# A helical minibinder against a DUF2808 domain-containing protein

The target, a DUF2808 domain-containing protein from Cyanobacteriota: MRKTAFICFSTVMVGFSLDVLPSLAQSFFSVPPVKINIHNPQFIEGRKNRTTISVVIPENAGASLRKIVLDQLPNIDTWDWGTQPPRVYTGLYSLRGKGRDGLATAELINDENTLMLSLDPAIDPGEQVNVVMRGFNPDASVYQWRTGLVPDGENPVTYQGPILRLNIYKYPHR

The starting binder, 81 residues long: SPSPGAIIAGLRQLRVDIREFFENFRIERRQLIERLAAARALGGEGAQEAANLAEDLAELDANAGDEFTHFVRKRLRRIFQ

Computed backbone of the complex, before any changes:
């Protein structure tokens, strides 16, 4: 009968959990985005690169994706993600970056061994997001990152994802 | 801080490394040009590969200055750390 009465009850419940009761509401992935990949078609040390992080957010994830965090494991060098604004597109990963642009932007923050990518707006369940960065390959080694995915909403609970790996090789001499 | 001898040795190695940098770029550029010519010779069957290789060659040329500057700066930092 009255949608107004139902809305008022829901508003009161949300108001109490947001304003006065810390830790009552947590944002988390009901089904976490386990499909996280990194792509880098340039594998020679010191070369300028185009590194893409791809995340598949399942339709039943229960939350939108707000932030991607990569923590580099100890190595002889640190990955240079560059300073240019990342490009964001949705759809399947593409070597030439063919996909739907303009649905989101990413803010890149790089603090030595930690990359943080903040997505605006957050990416909804059922999407695959691809974040493209242009930097430089480090010295030849095997590079690894712990991944963290931060859901949108209040008091987010970060999903700790898989370890990502990329190999960088020395210049082939003659 | 490093000794004068270590700095001199580092600068000599940098000269060697710069020579290798340009040799590697020259080789890669030649390979792209040869592959692009081969793809173009196939006509329509090679058209997509030719377009991709042309983009790769343009990107190689566009990146060369930044890659050299990054390469030298990184090695100088290590010599004088």

Let's begin with the site. The target's strands presented the basic residues Arg47, Lys48, Arg50 and Arg134, along with Phe136. Its loops added Arg96, the acidic Asp77 and Asp139, and a stretch comprising Tyr171, Pro172 and His173. The binder met this surface mainly through its second helix, with help from its first.

Every structure and binding effect I describe was computed, and none was tested experimentally. Each mutant was built on, and compared with, the best design so far, which I call the incumbent.

## Asn52 to Asp, Asp66 to Tyr

On the binder's second helix, Asn52 rested against target Arg96, while Asp66 formed a salt bridge with target Lys48 and touched Phe136. Here's my read on this pair: probably a loss in predicted affinity. The starting design stayed.

Asp52 gained a salt bridge to Arg96, but Tyr66 lost the one to Lys48 and only grazed Phe136. The new charge pair apparently could not repay that loss.

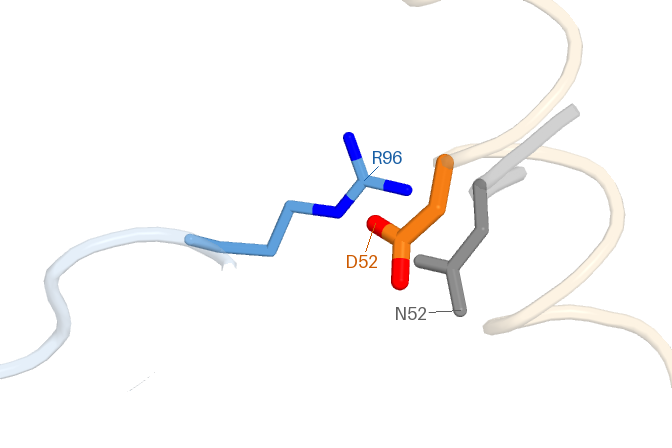
Binder Asn52 to Asp beside target Arg96, with the old side chain gray, the new one orange and target residues blue. Here and below, any dashes link polar atoms that lie close in one sampled model; the text goes by what most predictions agree on, which may be fewer bonds.

## Asn52 to Leu, Arg78 to Phe

Asn52 lay against target Arg96, and Arg78, near the binder's C terminus, paired with target Asp77 and Asp139. Once both substitutions were in place, the binder was predicted to hold more loosely.

Leu52 hardly reached Arg96, and Phe78 found no lasting contact. Hydrophobic side chains probably had little to offer these charged partners.

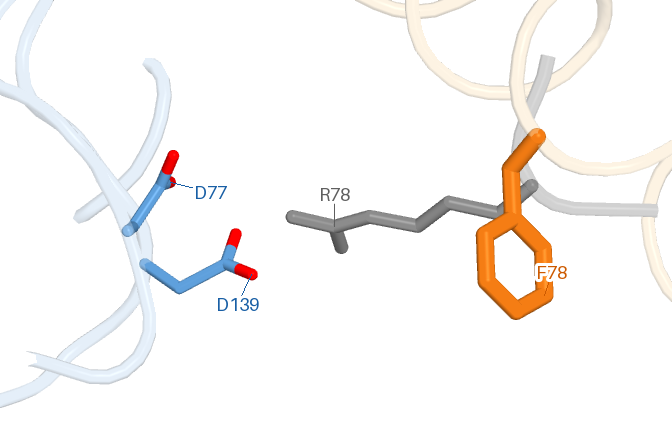
Binder Arg78 to Phe, with target Asp77 and Asp139.

## Glu59 to Leu, Lys74 to Tyr

Both residues made salt bridges from the second helix: Glu59 with target Arg50 and Arg134, Lys74 with target Asp77 and Asp139. When binding was modelled, these substitutions hurt it badly.

The mutant could not be placed reliably on the target, so its contacts were unknown. Removing complementary charges at well-separated points may have left the helix poorly anchored.

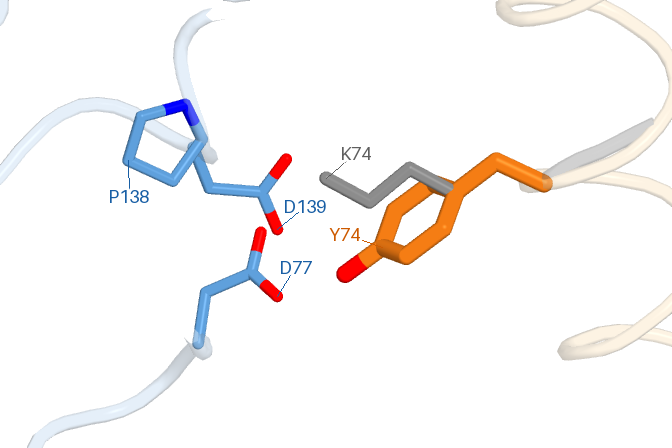
Binder Lys74 to Tyr, overlaid on the incumbent's pose, with target Asp77, Pro138 and Asp139.

## Asn52 to Pro, Asp66 to Asn

Recall that Asn52 touched target Arg96, and Asp66 engaged target Lys48 and Phe136. My read here: probably a large drop in computed affinity.

Pro52 and Asn66 merely brushed Arg96 and Phe136, respectively. Asparagine kept aspartate's size without its charge, and proline tends to distort helices, so either could have been responsible.

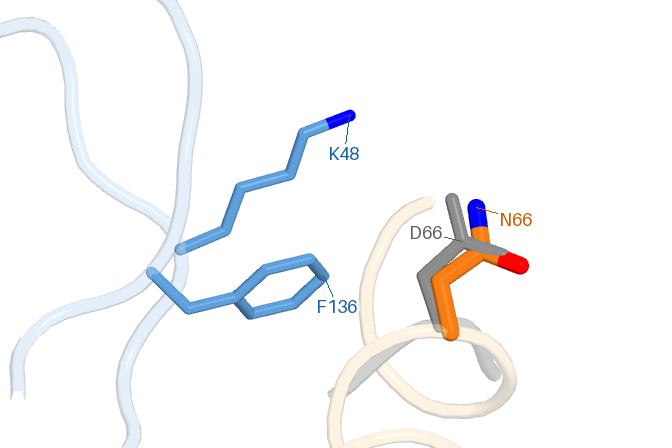
Binder Asp66 to Asn, with target Lys48 and Phe136.

## Glu28 to Asp, Glu67 to Phe

Glu28, on the first helix, paired with target Arg47. Glu67, on the second, lay against target Arg47 and Lys48 and hydrogen-bonded to the Lys48 backbone. With these substitutions made, the binder was expected to bind far more weakly.

No dependable arrangement of the complex emerged. Aspartate may have been too short, and a phenylalanine ring could not supply glutamate's hydrogen bond.

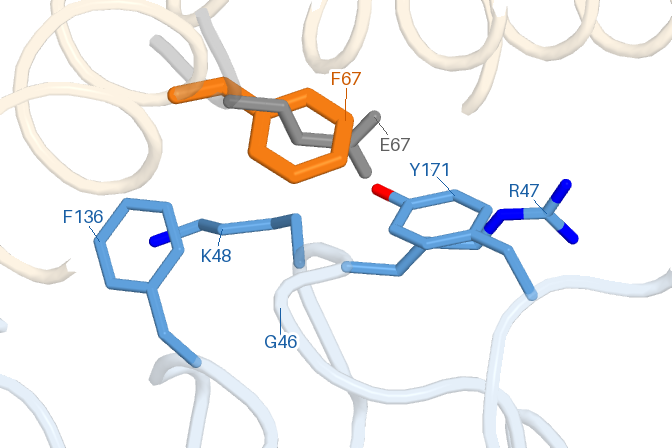
Binder Glu67 to Phe, with target Arg47, Lys48, Phe136 and Tyr171.

## Asn24 to His, Phe68 to Leu

Asn24, on the first helix, touched target Tyr171, while Phe68, on the second, had no consistent target contact. Binding was computed for this pair, and the substitutions helped. The mutant became the incumbent, and both were carried forward.

His24 kept Tyr171, reached target Pro172 and hydrogen-bonded to its backbone. A flat ring with a hydrogen-bond donor plausibly suited this loop. Leu68 stayed off the target, though an effect within the binder could not be excluded.

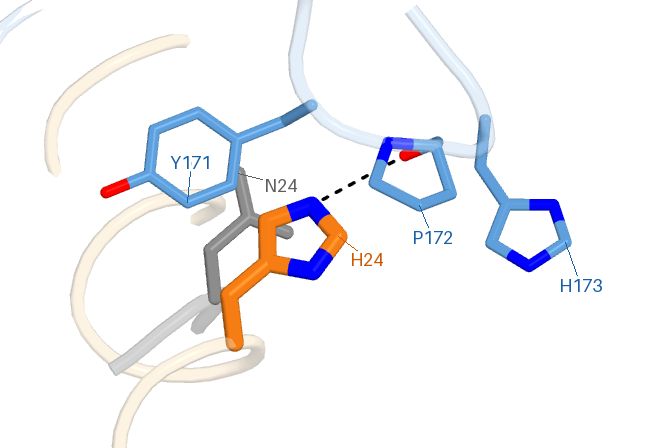
Binder Asn24 to His, with target Tyr171, Pro172 and His173.

## Asn52 to Glu, Glu67 to Gln

In the new incumbent, Asn52 also hydrogen-bonded through its backbone to target Arg96, and Glu67 had added a salt bridge to target Arg47. My reading of this mutant: probably lower affinity in the model.

Glu52 touched Arg96 without the hydrogen bond. Gln67 preserved its predecessor's contacts except the salt bridge, suggesting that charge mattered here as well as shape.

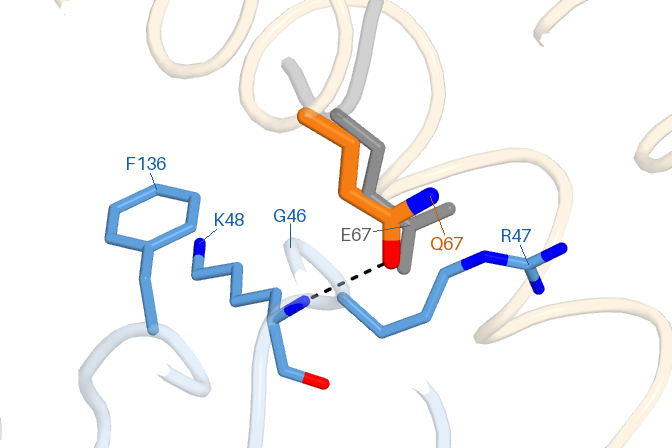
Binder Glu67 to Gln, with target Gly46, Arg47, Lys48 and Phe136.

## Glu20 to Tyr, Asp56 to His

Glu20, on the first helix, skimmed target His173, and Asp56, on the second, paired with target Arg96. Once they were replaced, the predicted hold was much looser.

Neither new residue made steady contact. Binder Asn52 also lost Arg96, although Glu59 picked up a salt bridge to it. I would infer that Asp56 had helped position that arginine.

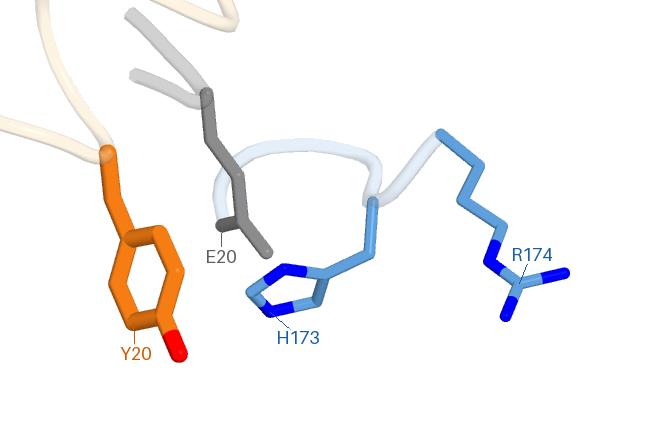
Binder Glu20 to Tyr, with target His173 and Arg174.

## Glu59 to Trp, Arg78 to His

Glu59 bridged to target Arg50 and Arg134, and Arg78 to target Asp139. On evaluation, these substitutions did great harm to predicted binding.

Trp59 lay against target Lys48 and Arg50, and binder Asn63 gained a hydrogen bond to Lys48, but His78 had no stable partner. Aromatic packing seemed a poor replacement for the salt bridges.

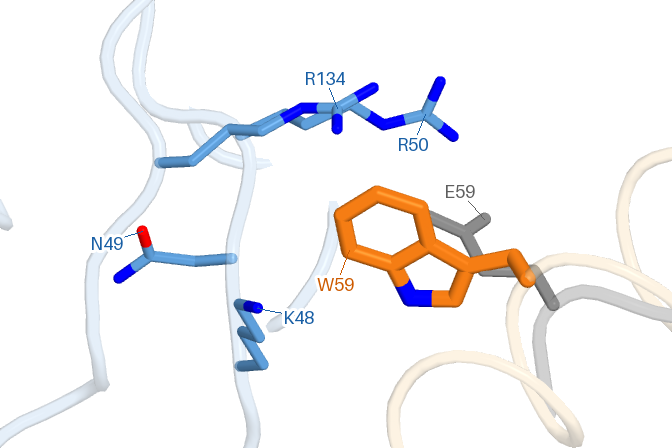
Binder Glu59 to Trp, with target Lys48, Asn49, Arg50 and Arg134.

## Glu28 to Ala, Asn63 to Arg

Glu28 paired with target Arg47, and Asn63, midway along the second helix, leaned on target Lys48. Here's how I read it: probably a steep fall in predicted affinity.

Ala28 lost contact, and binder Glu67 lost its own bridge to Arg47. Arg63 still touched Lys48, but put like charges together. Both substitutions likely worsened the match to this basic patch.

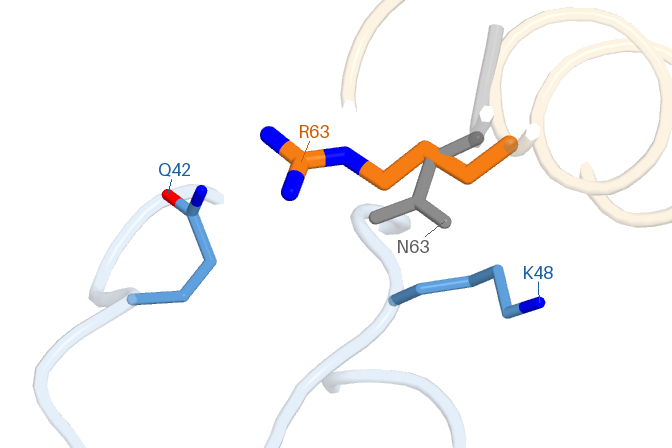
Binder Asn63 to Arg, with target Gln42 and Lys48.

## Asp56 to Leu, Glu67 to Lys

Asp56 held target Arg96, while Glu67 engaged target Arg47 and Lys48. With this pair installed, the binder was predicted to bind far less tightly.

Its position on the target was uncertain. Removing one acid and reversing the charge of another probably traded attraction for repulsion.

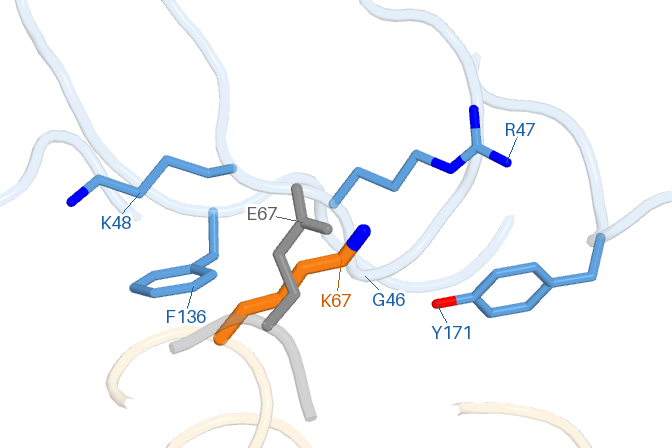
Binder Glu67 to Lys, with target Arg47, Lys48, Phe136 and Tyr171.

## Glu67 to Leu, Lys74 to Ile

Glu67 sat against target Arg47 and Lys48, and Lys74 bridged target Asp77 and Asp139. Binding was modelled for this mutant, and it suffered severely.

Again, no trustworthy placement emerged. Aliphatic side chains can make neither salt bridges nor hydrogen bonds, which may explain the loss.

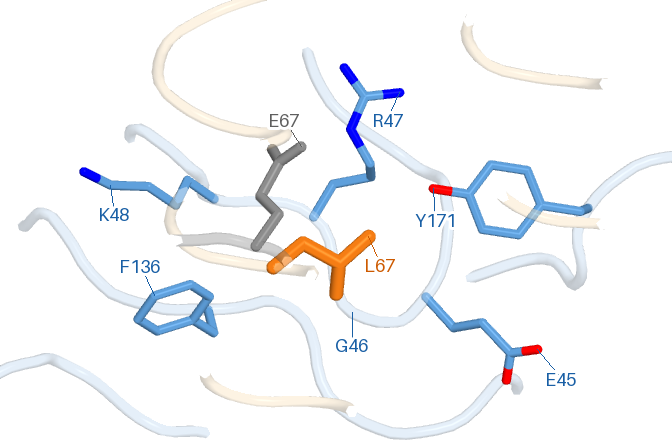
Binder Glu67 to Leu, overlaid on the incumbent's pose, with target Arg47, Lys48, Phe136 and Tyr171.

## Glu20 to Leu, Phe71 to Leu

Glu20 had only a glancing contact with target His173, and Phe71, on the second helix, had no steady target partner. Once both became leucine, the binder was predicted to bind more tightly. This mutant became the incumbent.

Leu20 settled against target Tyr171, plausibly extending the nonpolar contact beside binder His24. Leu71 remained off the target, and binder Asn52 lost its hydrogen bond to Arg96. Position 20 offered the simpler explanation, but neither substitution was tested alone.

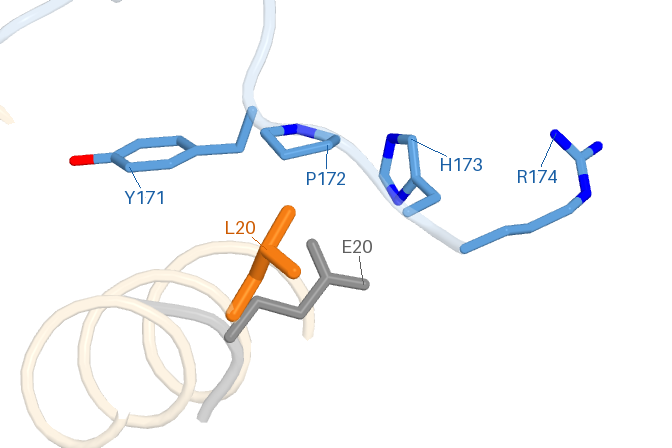
Binder Glu20 to Leu, with target Tyr171, Pro172, His173 and Arg174.

## Asp66 to Glu, Lys74 to Trp

Asp66 engaged target Lys48 and Phe136, while Lys74 paired with target Asp77 and Asp139. My read on these substitutions: probably a major loss of computed affinity.

Glu66 kept the salt bridge but left Phe136. Trp74 touched and hydrogen-bonded to Asp139, with no charge to offer. At target Arg96, binder Asn52 regained its hydrogen bond while Glu55 lost its salt bridge. Both length at 66 and charge at 74 may have mattered.

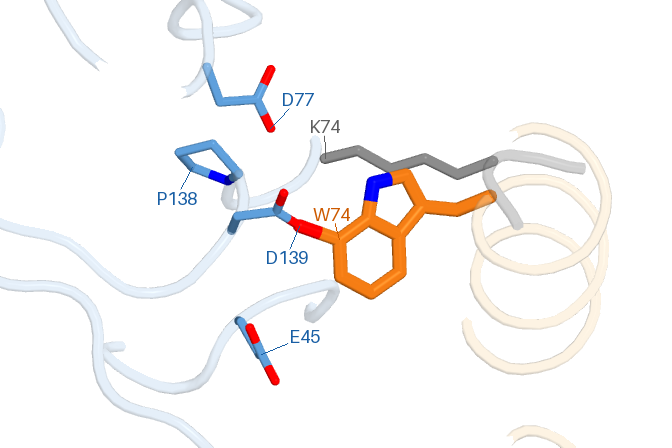
Binder Lys74 to Trp, with target Glu45, Asp77, Pro138 and Asp139.

## Asn52 to Tyr, Lys74 to Tyr

Asn52 rested on target Arg96, and Lys74 bridged target Asp77 and Asp139. Binding was computed with the tyrosines, and they hurt it.

Tyr52 still touched Arg96. Tyr74 hydrogen-bonded to both aspartates and lay against Asp139, while binder Leu20 lost target Tyr171. Neutral hydrogen bonds probably replaced lysine's attraction only in part.

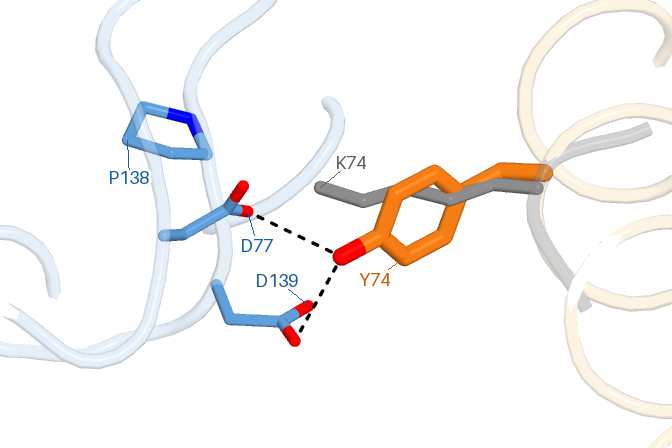
Binder Lys74 to Tyr, with target Asp77, Pro138 and Asp139.

## Leu20 to Thr, Asp56 to Pro

Leu20 lay against target Tyr171, and Asp56 paired with target Arg96. With both replaced, the binder was expected to hold more loosely, so the incumbent stood.

Neither new residue kept a steady contact. Binder His24, Asn52 and Glu59 also lost interactions with target Pro172, Arg96 and Arg50, respectively, although Glu67 reached target Phe136 and His70 hydrogen-bonded to target Asp80. Proline may have disturbed the helix and shifted the interface.

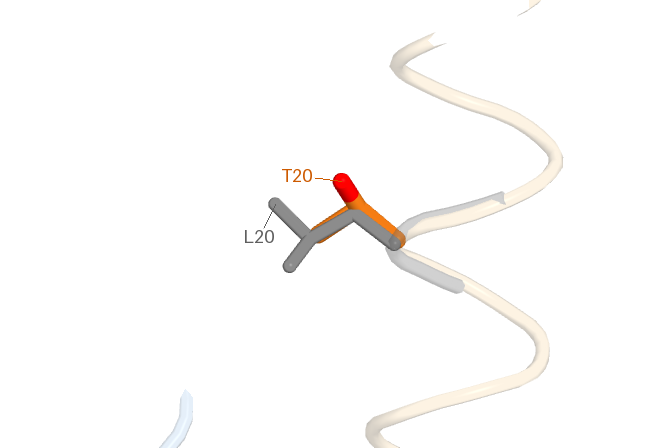
Binder Leu20 to Thr, with the old binder overlaid on the new pose and no target residue near enough to draw.

## The design carrying Leu20, His24, Leu68 and Leu71

The best design overall: SPSPGAIIAGLRQLRVDIRLFFEHFRIERRQLIERLAAARALGGEGAQEAANLAEDLAELDANAGDELTHLVRKRLRRIFQ

It combined Asn24 to His and Phe68 to Leu with Glu20 to Leu and Phe71 to Leu. It was predicted to bind far better than the start, with a confidently modelled interface.

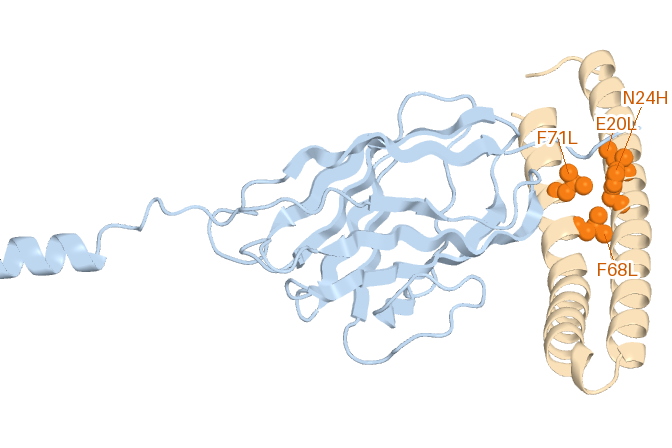
The final complex, with the target pale blue, the binder pale orange and the substituted side chains at 20, 24, 68 and 71 as orange spheres.

So what did this target want? The predictions favored matched charges: binder Glu28 and Glu67 at target Arg47, Asp66 at target Lys48, Glu59 at target Arg50, and Glu55 and Asp56 at target Arg96. Opposite target Asp77 and Asp139, they favored the basic Lys74 and Arg78, which binder Arg75 joined at Asp139. Binder Asp66 and His70 covered target Phe136.

Near target Tyr171 and Pro172, the predictions favored leucine at binder position 20 and a hydrogen-bonding ring, histidine, at 24, accompanied by leucines at 68 and 71. Because substitutions came in pairs, each individual preference remained an inference. The changes to avoid, on these predictions, were swapping salt-bridging residues for neutral or bulky ones, adding positive charge opposite target Arg47 and Lys48, and putting proline in the second helix.